Nanobody designs against a Kyanoviridae DUF6817 domain-containing protein

The target was a DUF6817 domain-containing protein from Kyanoviridae.

Target sequence: MKSTNECIDYIYSMSSNIPHSNITLASHLFGTYSILKRMDAPEYVCLAGLFHSIYSTDEFNCELPVERETVKYYIGEMAEELVFLFCHFRSKDYTILKSENKDLMFINLANMIEHYSELKSDDLKEMIELYQCKLQSDV

Starting nanobody, numbered sequentially along the chain: QVQLQESGGGLVQPGGSLRLSCAASGSTVRIDGNGWYRQAPGKQRELVAAIITETETLYADSVKGRFTISRDNAKNTVYLQMNSLKPEDTAVYYCTAWEEEYDKIYWGQGTQVTVSS

Predicted complex (target, then binder):
Amino acid sequence: MKSTNECIDYIYSMSSNIPHSNITLASHLFGTYSILKRMDAPEYVCLAGLFHSIYSTDEFNCELPVERETVKYYIGEMAEELVFLFCHFRSKDYTILKSENKDLMFINLANMIEHYSELKSDDLKEMIELYQCKLQSDV
Amino acid sequence: QVQLQESGGGLVQPGGSLRLSCAASGSTVRIDGNGWYRQAPGKQRELVAAIITETETLYADSVKGRFTISRDNAKNTVYLQMNSLKPEDTAVYYCTAWEEEYDKIYWGQGTQVTVSS
Repeated sequence: MKSTNECIDYIYSMSSNIPHSNITLASHLFGTYSILKRMDAPEYVCLAGLFHSIYSTDEFNCELPVERETVKYYIGEMAEELVFLFCHFRSKDYTILKSENKDLMFINLANMIEHYSELKSDDLKEMIELYQCKLQSDV
Repeated sequence: QVQLQESGGGLVQPGGSLRLSCAASGSTVRIDGNGWYRQAPGKQRELVAAIITETETLYADSVKGRFTISRDNAKNTVYLQMNSLKPEDTAVYYCTAWEEEYDKIYWGQGTQVTVSS
């Protein structure tokens, strides 16, 4: 595994020139990481958040030419498995909400909060509220 | 396309009860979840209750033990039973439905609940 700073540098090198709404993909990915850190998520979850769109994304029509072994080298197998699984459920907010996988729910909650700061969608705000309610009720 | 119609709102005294209904209609084939939200004047809309799965429901802390969400799949209708009502429950109540296949949320037009002497 690489250090956190090396992982952040890698993400910026790969994604700082890719548009993402009014910001770059790198800014979105780092923003998601930062929100997870503020939530006190385990570091492997935070690193999965940092990398959560590195494979393919339908929303940006972006394909980064990166293999799973390269990502595992940077963030480890546990975090990489979450990135791979999240990629299959991206844009499936309700499906993730129903899952028993808390790590995926935290990653998507942080993802939606970062998007909400930019987009201000009422539908997104209501989905965020559902995630927050479910994650709090498990305590 | 799903259309949601709320009913059962009105004026009630503190300590009273109301039952809200939300009937779903249109050509949609599947509603995977349901919710109730409320908005008081000058406040943000907030979650009240949700049915996430056949066995999982969520409640806001302010309504736990007083409100019950339920669904009748045969009638395509979701209910909110509101007991021990307080003045702070005064709001417009909106029902929602979630369609998982396209990850789409539908909203009703709302029904007024007023809790006052």

Nothing was measured in the laboratory; all structures and effects on binding were computed predictions.

The first design combined T53I and Y59R in CDR2 and ranked far worse than the starting nanobody, which remained the parent sequence. Binder T53 had rested against target K98, while Y59 only grazed target C133. The variant could not be placed reliably, so its contacts offered no explanation.

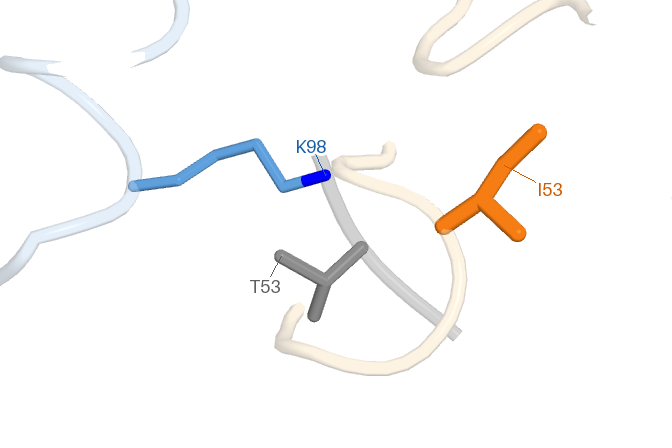
T53I beside target K98, with the old side chain in gray, the new one in orange and the target in blue. Throughout, dashed lines are the polar contacts of just the one model drawn; a bond that most other predictions lack is treated as absent in the text.

L58V in CDR2 with D103G in CDR3 was predicted to be damaging. Binder L58 had lain against target C133 and K134, and D103 had hydrogen-bonded to the backbone of target D93 and Y94. Shorter side chains may have forfeited these interactions, though no dependable structure emerged to show it.

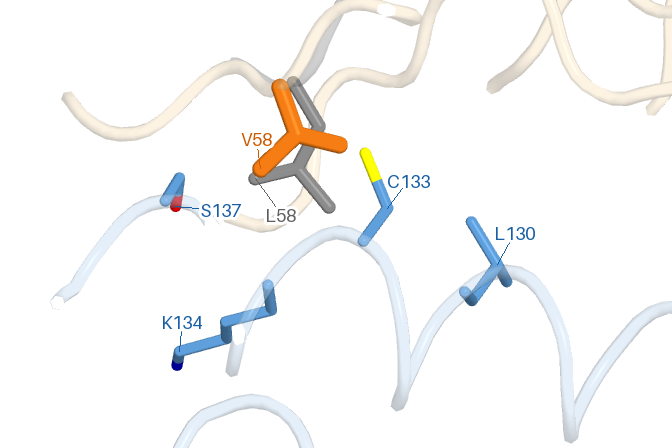
L58V with target L130, C133, K134 and S137.

E56D with D103E was predicted to be tolerated, ranking about level with the parent sequence, which was kept. Binder D56 preserved the salt bridge to target K134, though not the packing, and E103 still bonded to the backbone of target D93 and Y94. Its negative charge also stayed near D93. Elsewhere, binder D32 lost a backbone hydrogen bond to target Y94.

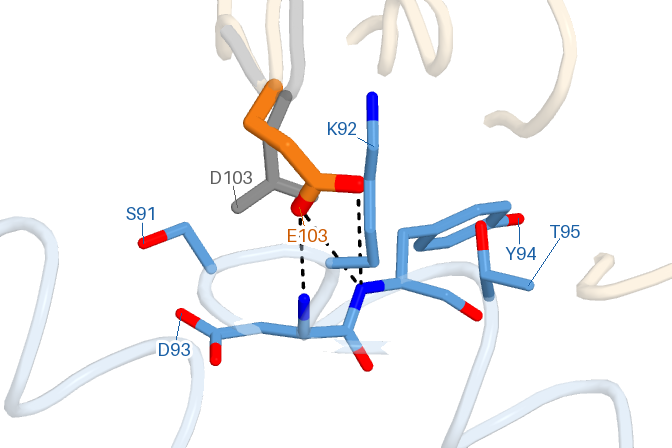
D103E beside the target stretch from S91 to T95.

Pairing G33L in CDR1 with I52F in CDR2 gave a poorer predicted binder. In the parent sequence, I52 sat against target L97 and K98 and made a backbone hydrogen bond to target Y94, which binder G33 scarcely reached. Enlarging both residues may have crowded this patch, but the variant's placement was too uncertain to tell.

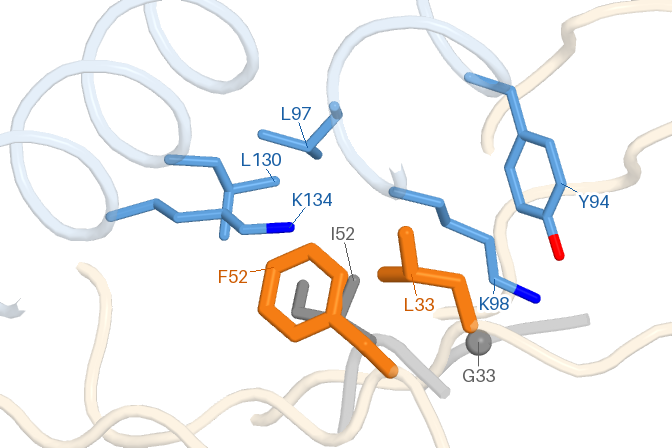
I52F and G33L with target Y94, L97 and K98.

The design carrying A50L and L58N ranked far worse. Binder A50 had only brushed target L130, so leucine may have lacked room, while asparagine put a polar group where L58 had met target C133 and K134. Without a trustworthy model of the complex, neither explanation could be confirmed.

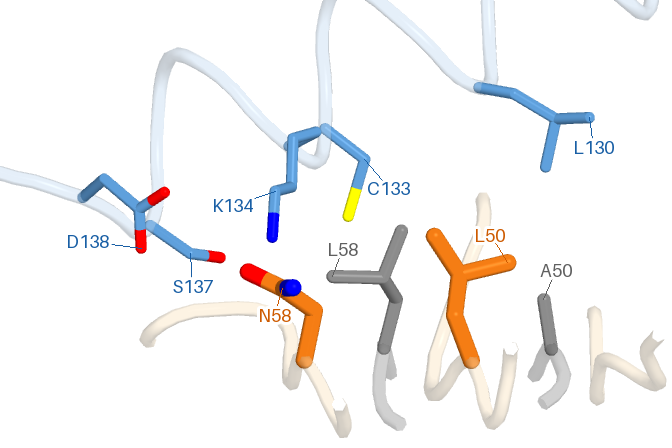
L58N and A50L near target L130, C133 and K134.

G33F with Y59F was predicted to destabilize the complex severely. The original residues had made only marginal contact, with target Y94 and C133 respectively, and the variant had no well-defined binding position. A rigid ring at binder position 33 might have fitted poorly, but the loss of the tyrosine hydroxyl could not be excluded as a cause.

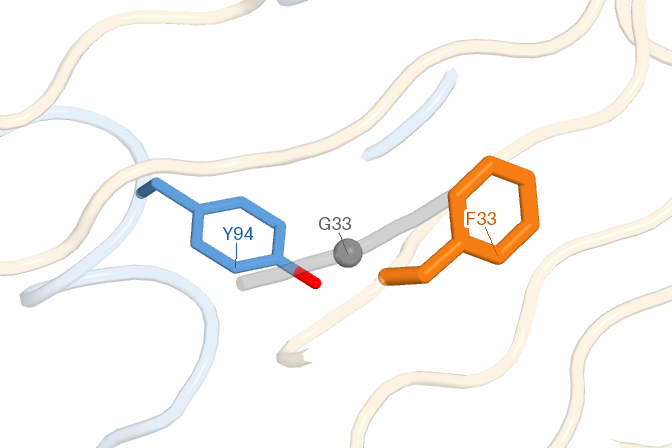
G33F next to target Y94.

D32G with E100D ranked about the same as the parent sequence and was not adopted. Binder G32 retained the backbone hydrogen bond to target Y94, and D100 retained the salt bridge to target K98. Both stopped packing against Y94, and the hydrogen bond to target T95 disappeared. New contacts from binder W98 to target M127 and from binder D103 to Y94 may have compensated.

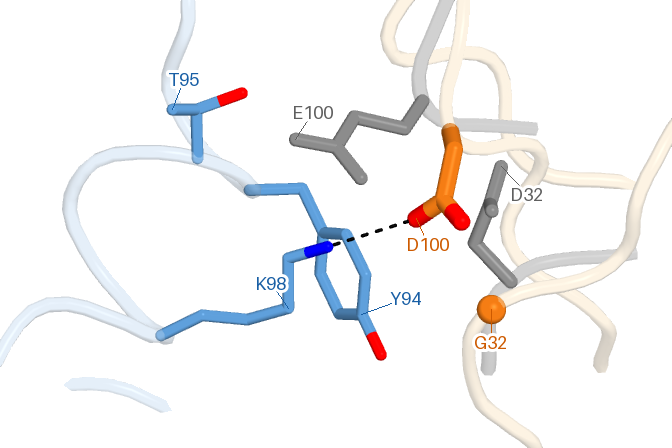
E100D and D32G with target Y94, T95 and K98.

D103N and I105W, both in CDR3, were predicted to be highly advantageous, and this design became the parent sequence. Binder I105 had contacted only target M127, whereas tryptophan spread across D123, E126, M127 and L130 of the target. Binder N103 gave up the backbone hydrogen bonds to target D93 and Y94 but removed a negative charge beside D93, and binder Q44 gained packing against target K125. Broader coverage of the helix and relief of repulsion were both plausible contributors.

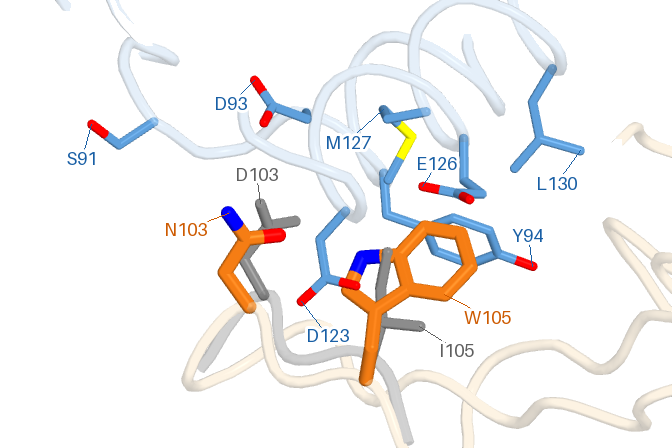
I105W and D103N with target D93, Y94, D123, E126, M127 and L130.

On this background, T53R with Y59I ranked far worse. Binder R53 hardly met target K98, against which threonine had packed, and I59 remained at the fringe of target C133. Backbone hydrogen bonds from binder L47 to target E129 and from binder I52 to target Y94 were lost. A long, positive side chain may have been ill suited to a site beside a lysine.

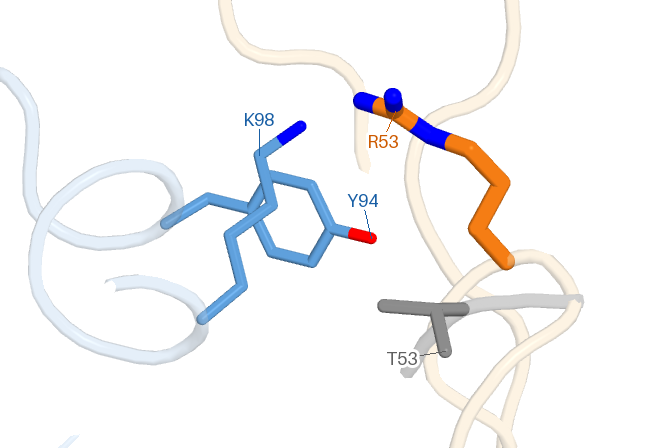
T53R with target Y94 and K98.

Y59F with E100S produced a much poorer predicted binder. Binder E100 had leaned on target Y94, hydrogen-bonded to target T95 and formed a salt bridge with target K98. No reliable complex was obtained, but serine could not have supplied the charge that the tolerated aspartate preserved. Y59F, common to this and an earlier unfavorable design, also remained suspect.

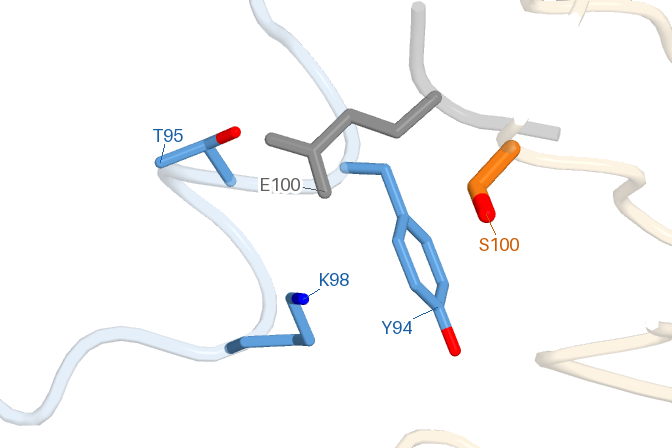
E100S, overlaid on the earlier design's pose, with target Y94, T95 and K98.

D32E with E100R was predicted to be severely damaging. The nanobody took a different pose, in which both residues left target Y94. Binder E32 formed a salt bridge with target R68 and touched target F84, while binder R100 lay against the like-charged R68. Reversing the charge that had paired with target K98 may have disfavored the original arrangement.

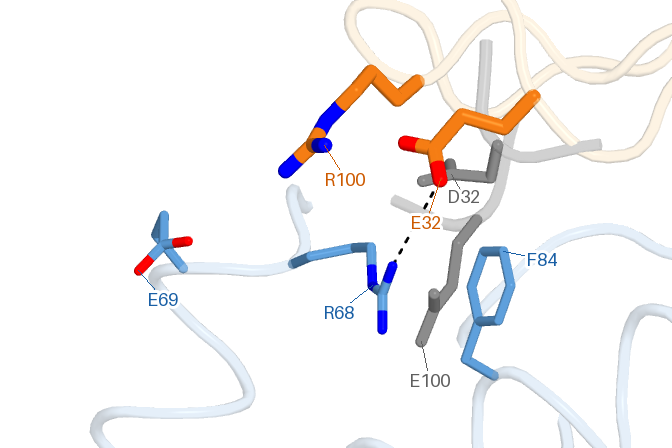
E100R and D32E with target R68, E69 and F84, the old binder overlaid on the variant's pose.

The design with D32G and N103L ranked far worse and could not be positioned with any certainty. Binder N103 had only skimmed target S91 and D93, polar surroundings that might not suit leucine. D32G removed a side chain that contacted target Y94, but it had been tolerated earlier in another combination, which tentatively pointed to N103L.

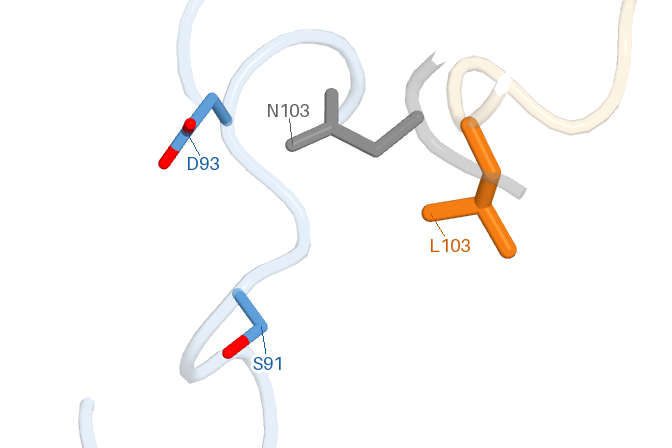
N103L, overlaid on the earlier design's pose, with target S91 and D93.

D32I with W105R was predicted to destabilize the complex greatly. Binder R105 formed a salt bridge with target E126 in place of the tryptophan's broad packing. Binder I32 still touched target Y94 but lacked the backbone hydrogen bond, and binder R45 lost its own to target K125. Neither the new ion pair nor added contacts with target C133 and S91 appeared to make up for these losses.

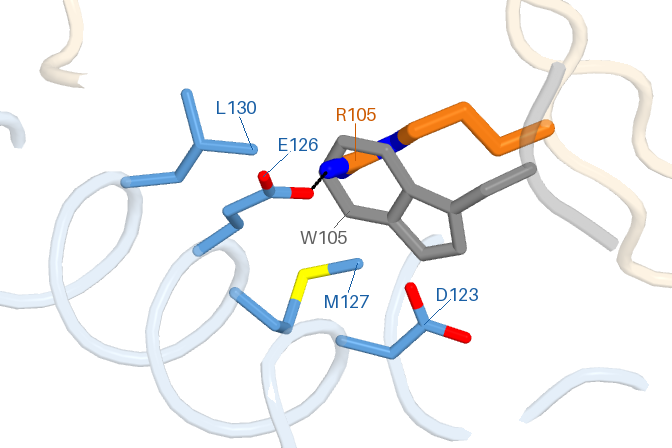
W105R with target D123, E126, M127 and L130.

N103Y with W105Y gave a far poorer predicted binder, with no dependable pose. The smaller ring at binder position 105 might have covered less of the target between D123 and L130, or tyrosine at 103 might have been too bulky beside target S91 and D93.

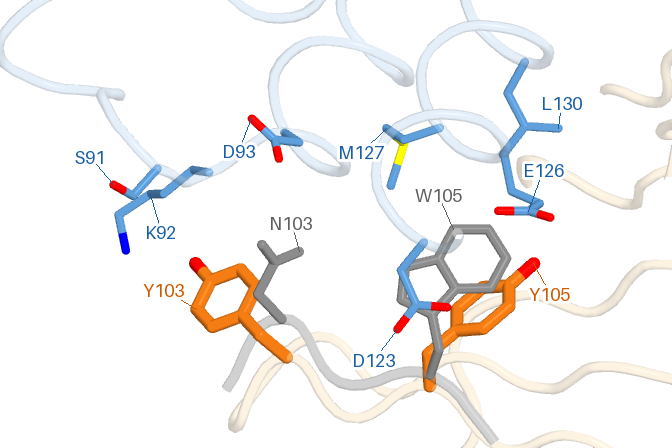
W105Y and N103Y, overlaid on the earlier design's pose, with target S91, D93, D123, E126, M127 and L130.

D32Y with I51L ranked far worse. The nanobody shifted, and Y32 made no lasting contact where aspartate had engaged target Y94 through packing and a backbone hydrogen bond. Binder position 51 stayed peripheral to Y94, while binder E56 lost its packing against target K134. The large ring may have disturbed the seating of CDR1, although I51L could also have altered CDR2.

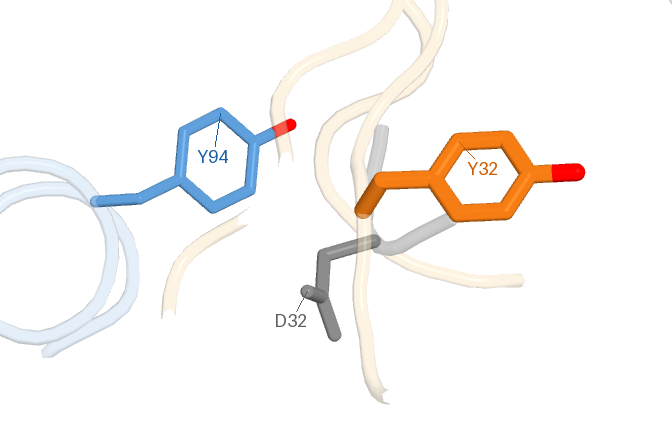
D32Y beside target Y94.

Y59I with W98I was predicted to stabilize the complex, and both substitutions entered the parent sequence. Binder I98 kept contact with target Y94 but released target L130, which binder L58 picked up. Binder N103 gained hydrogen bonds to the backbone of target S91 and Y94, while I59 still only grazed target C133. The smaller residue at 98 may have let CDR3 settle more closely. The result also suggested that T53R had been the liability when paired with Y59I.

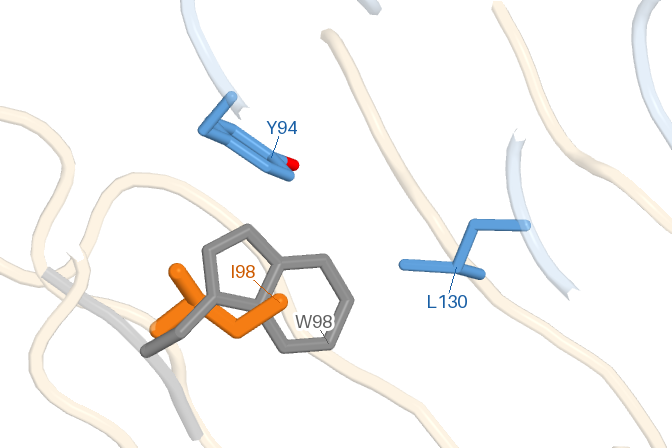
W98I with target Y94 and L130.

G33M with E99D ranked better than that parent sequence and was retained. Where glycine had scarcely reached target Y94, methionine lay across Y94, L97 and K98 of the target. Binder position 99 made no persistent contact before or after. Binder N103 and W105 gained hydrogen bonds to Y94, while binder I52 lost its bond and packing there, and binder E100 lost its bond to target T95. Flexible methionine may have fitted where branched leucine and rigid phenylalanine had not, although their backgrounds and partner substitutions differed, and E99D could have acted indirectly.

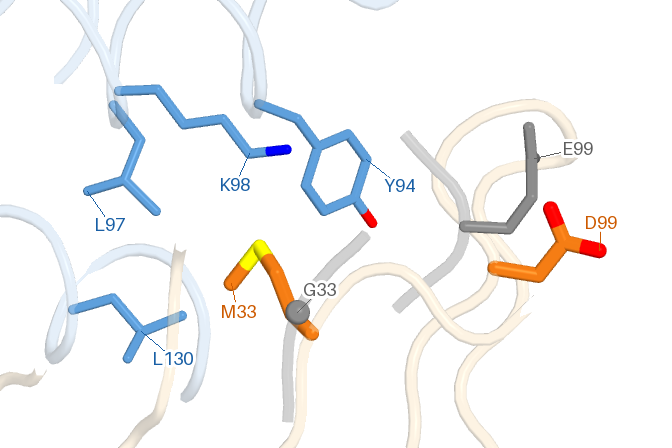
G33M and E99D with target Y94, L97, K98 and L130.

This last design was the best overall. It carried G33M, Y59I, W98I, E99D, D103N and I105W, ranked far better than the start and had a confidently predicted interface.

Final sequence: QVQLQESGGGLVQPGGSLRLSCAASGSTVRIDMNGWYRQAPGKQRELVAAIITETETLIADSVKGRFTISRDNAKNTVYLQMNSLKPEDTAVYYCTAIDEEYNKWYWGQGTQVTVSS

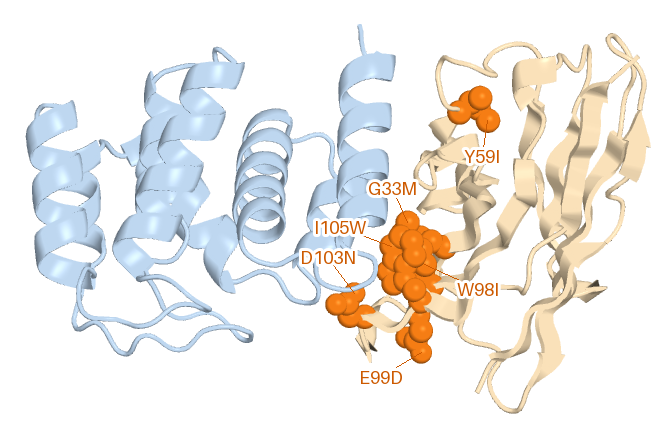
The whole final complex, with the target in pale blue, the binder in pale orange and side chains that differ from the start as orange spheres.

Overall, the predictions favored nonpolar coverage of two mainly helical target patches. Around target Y94, L97 and K98, they favored a binder with flexible M33, aliphatic I52 and I98, small T53, neutral, hydrogen-bonding N103 and an acid at position 100 to pair with K98. Along target D123 to K134, they favored the broad ring of binder W105, leucine at 58 and an acid at 56 for K134. The nanobody's framework residues Y37, Q44, R45, L47 and W107 also engaged this stretch and were never varied.

Because substitutions always came in pairs, the warnings for single positions were inferences. The predictions disfavored designs that replaced binder W105 with arginine or tyrosine, removed or reversed the charge at 100, put glycine, leucine or tyrosine at 103, or exchanged L58 for valine or asparagine. They also went against designs with leucine or phenylalanine at 33, arginine or phenylalanine at 59, or bulkier side chains at 32, 50, 52 and 53.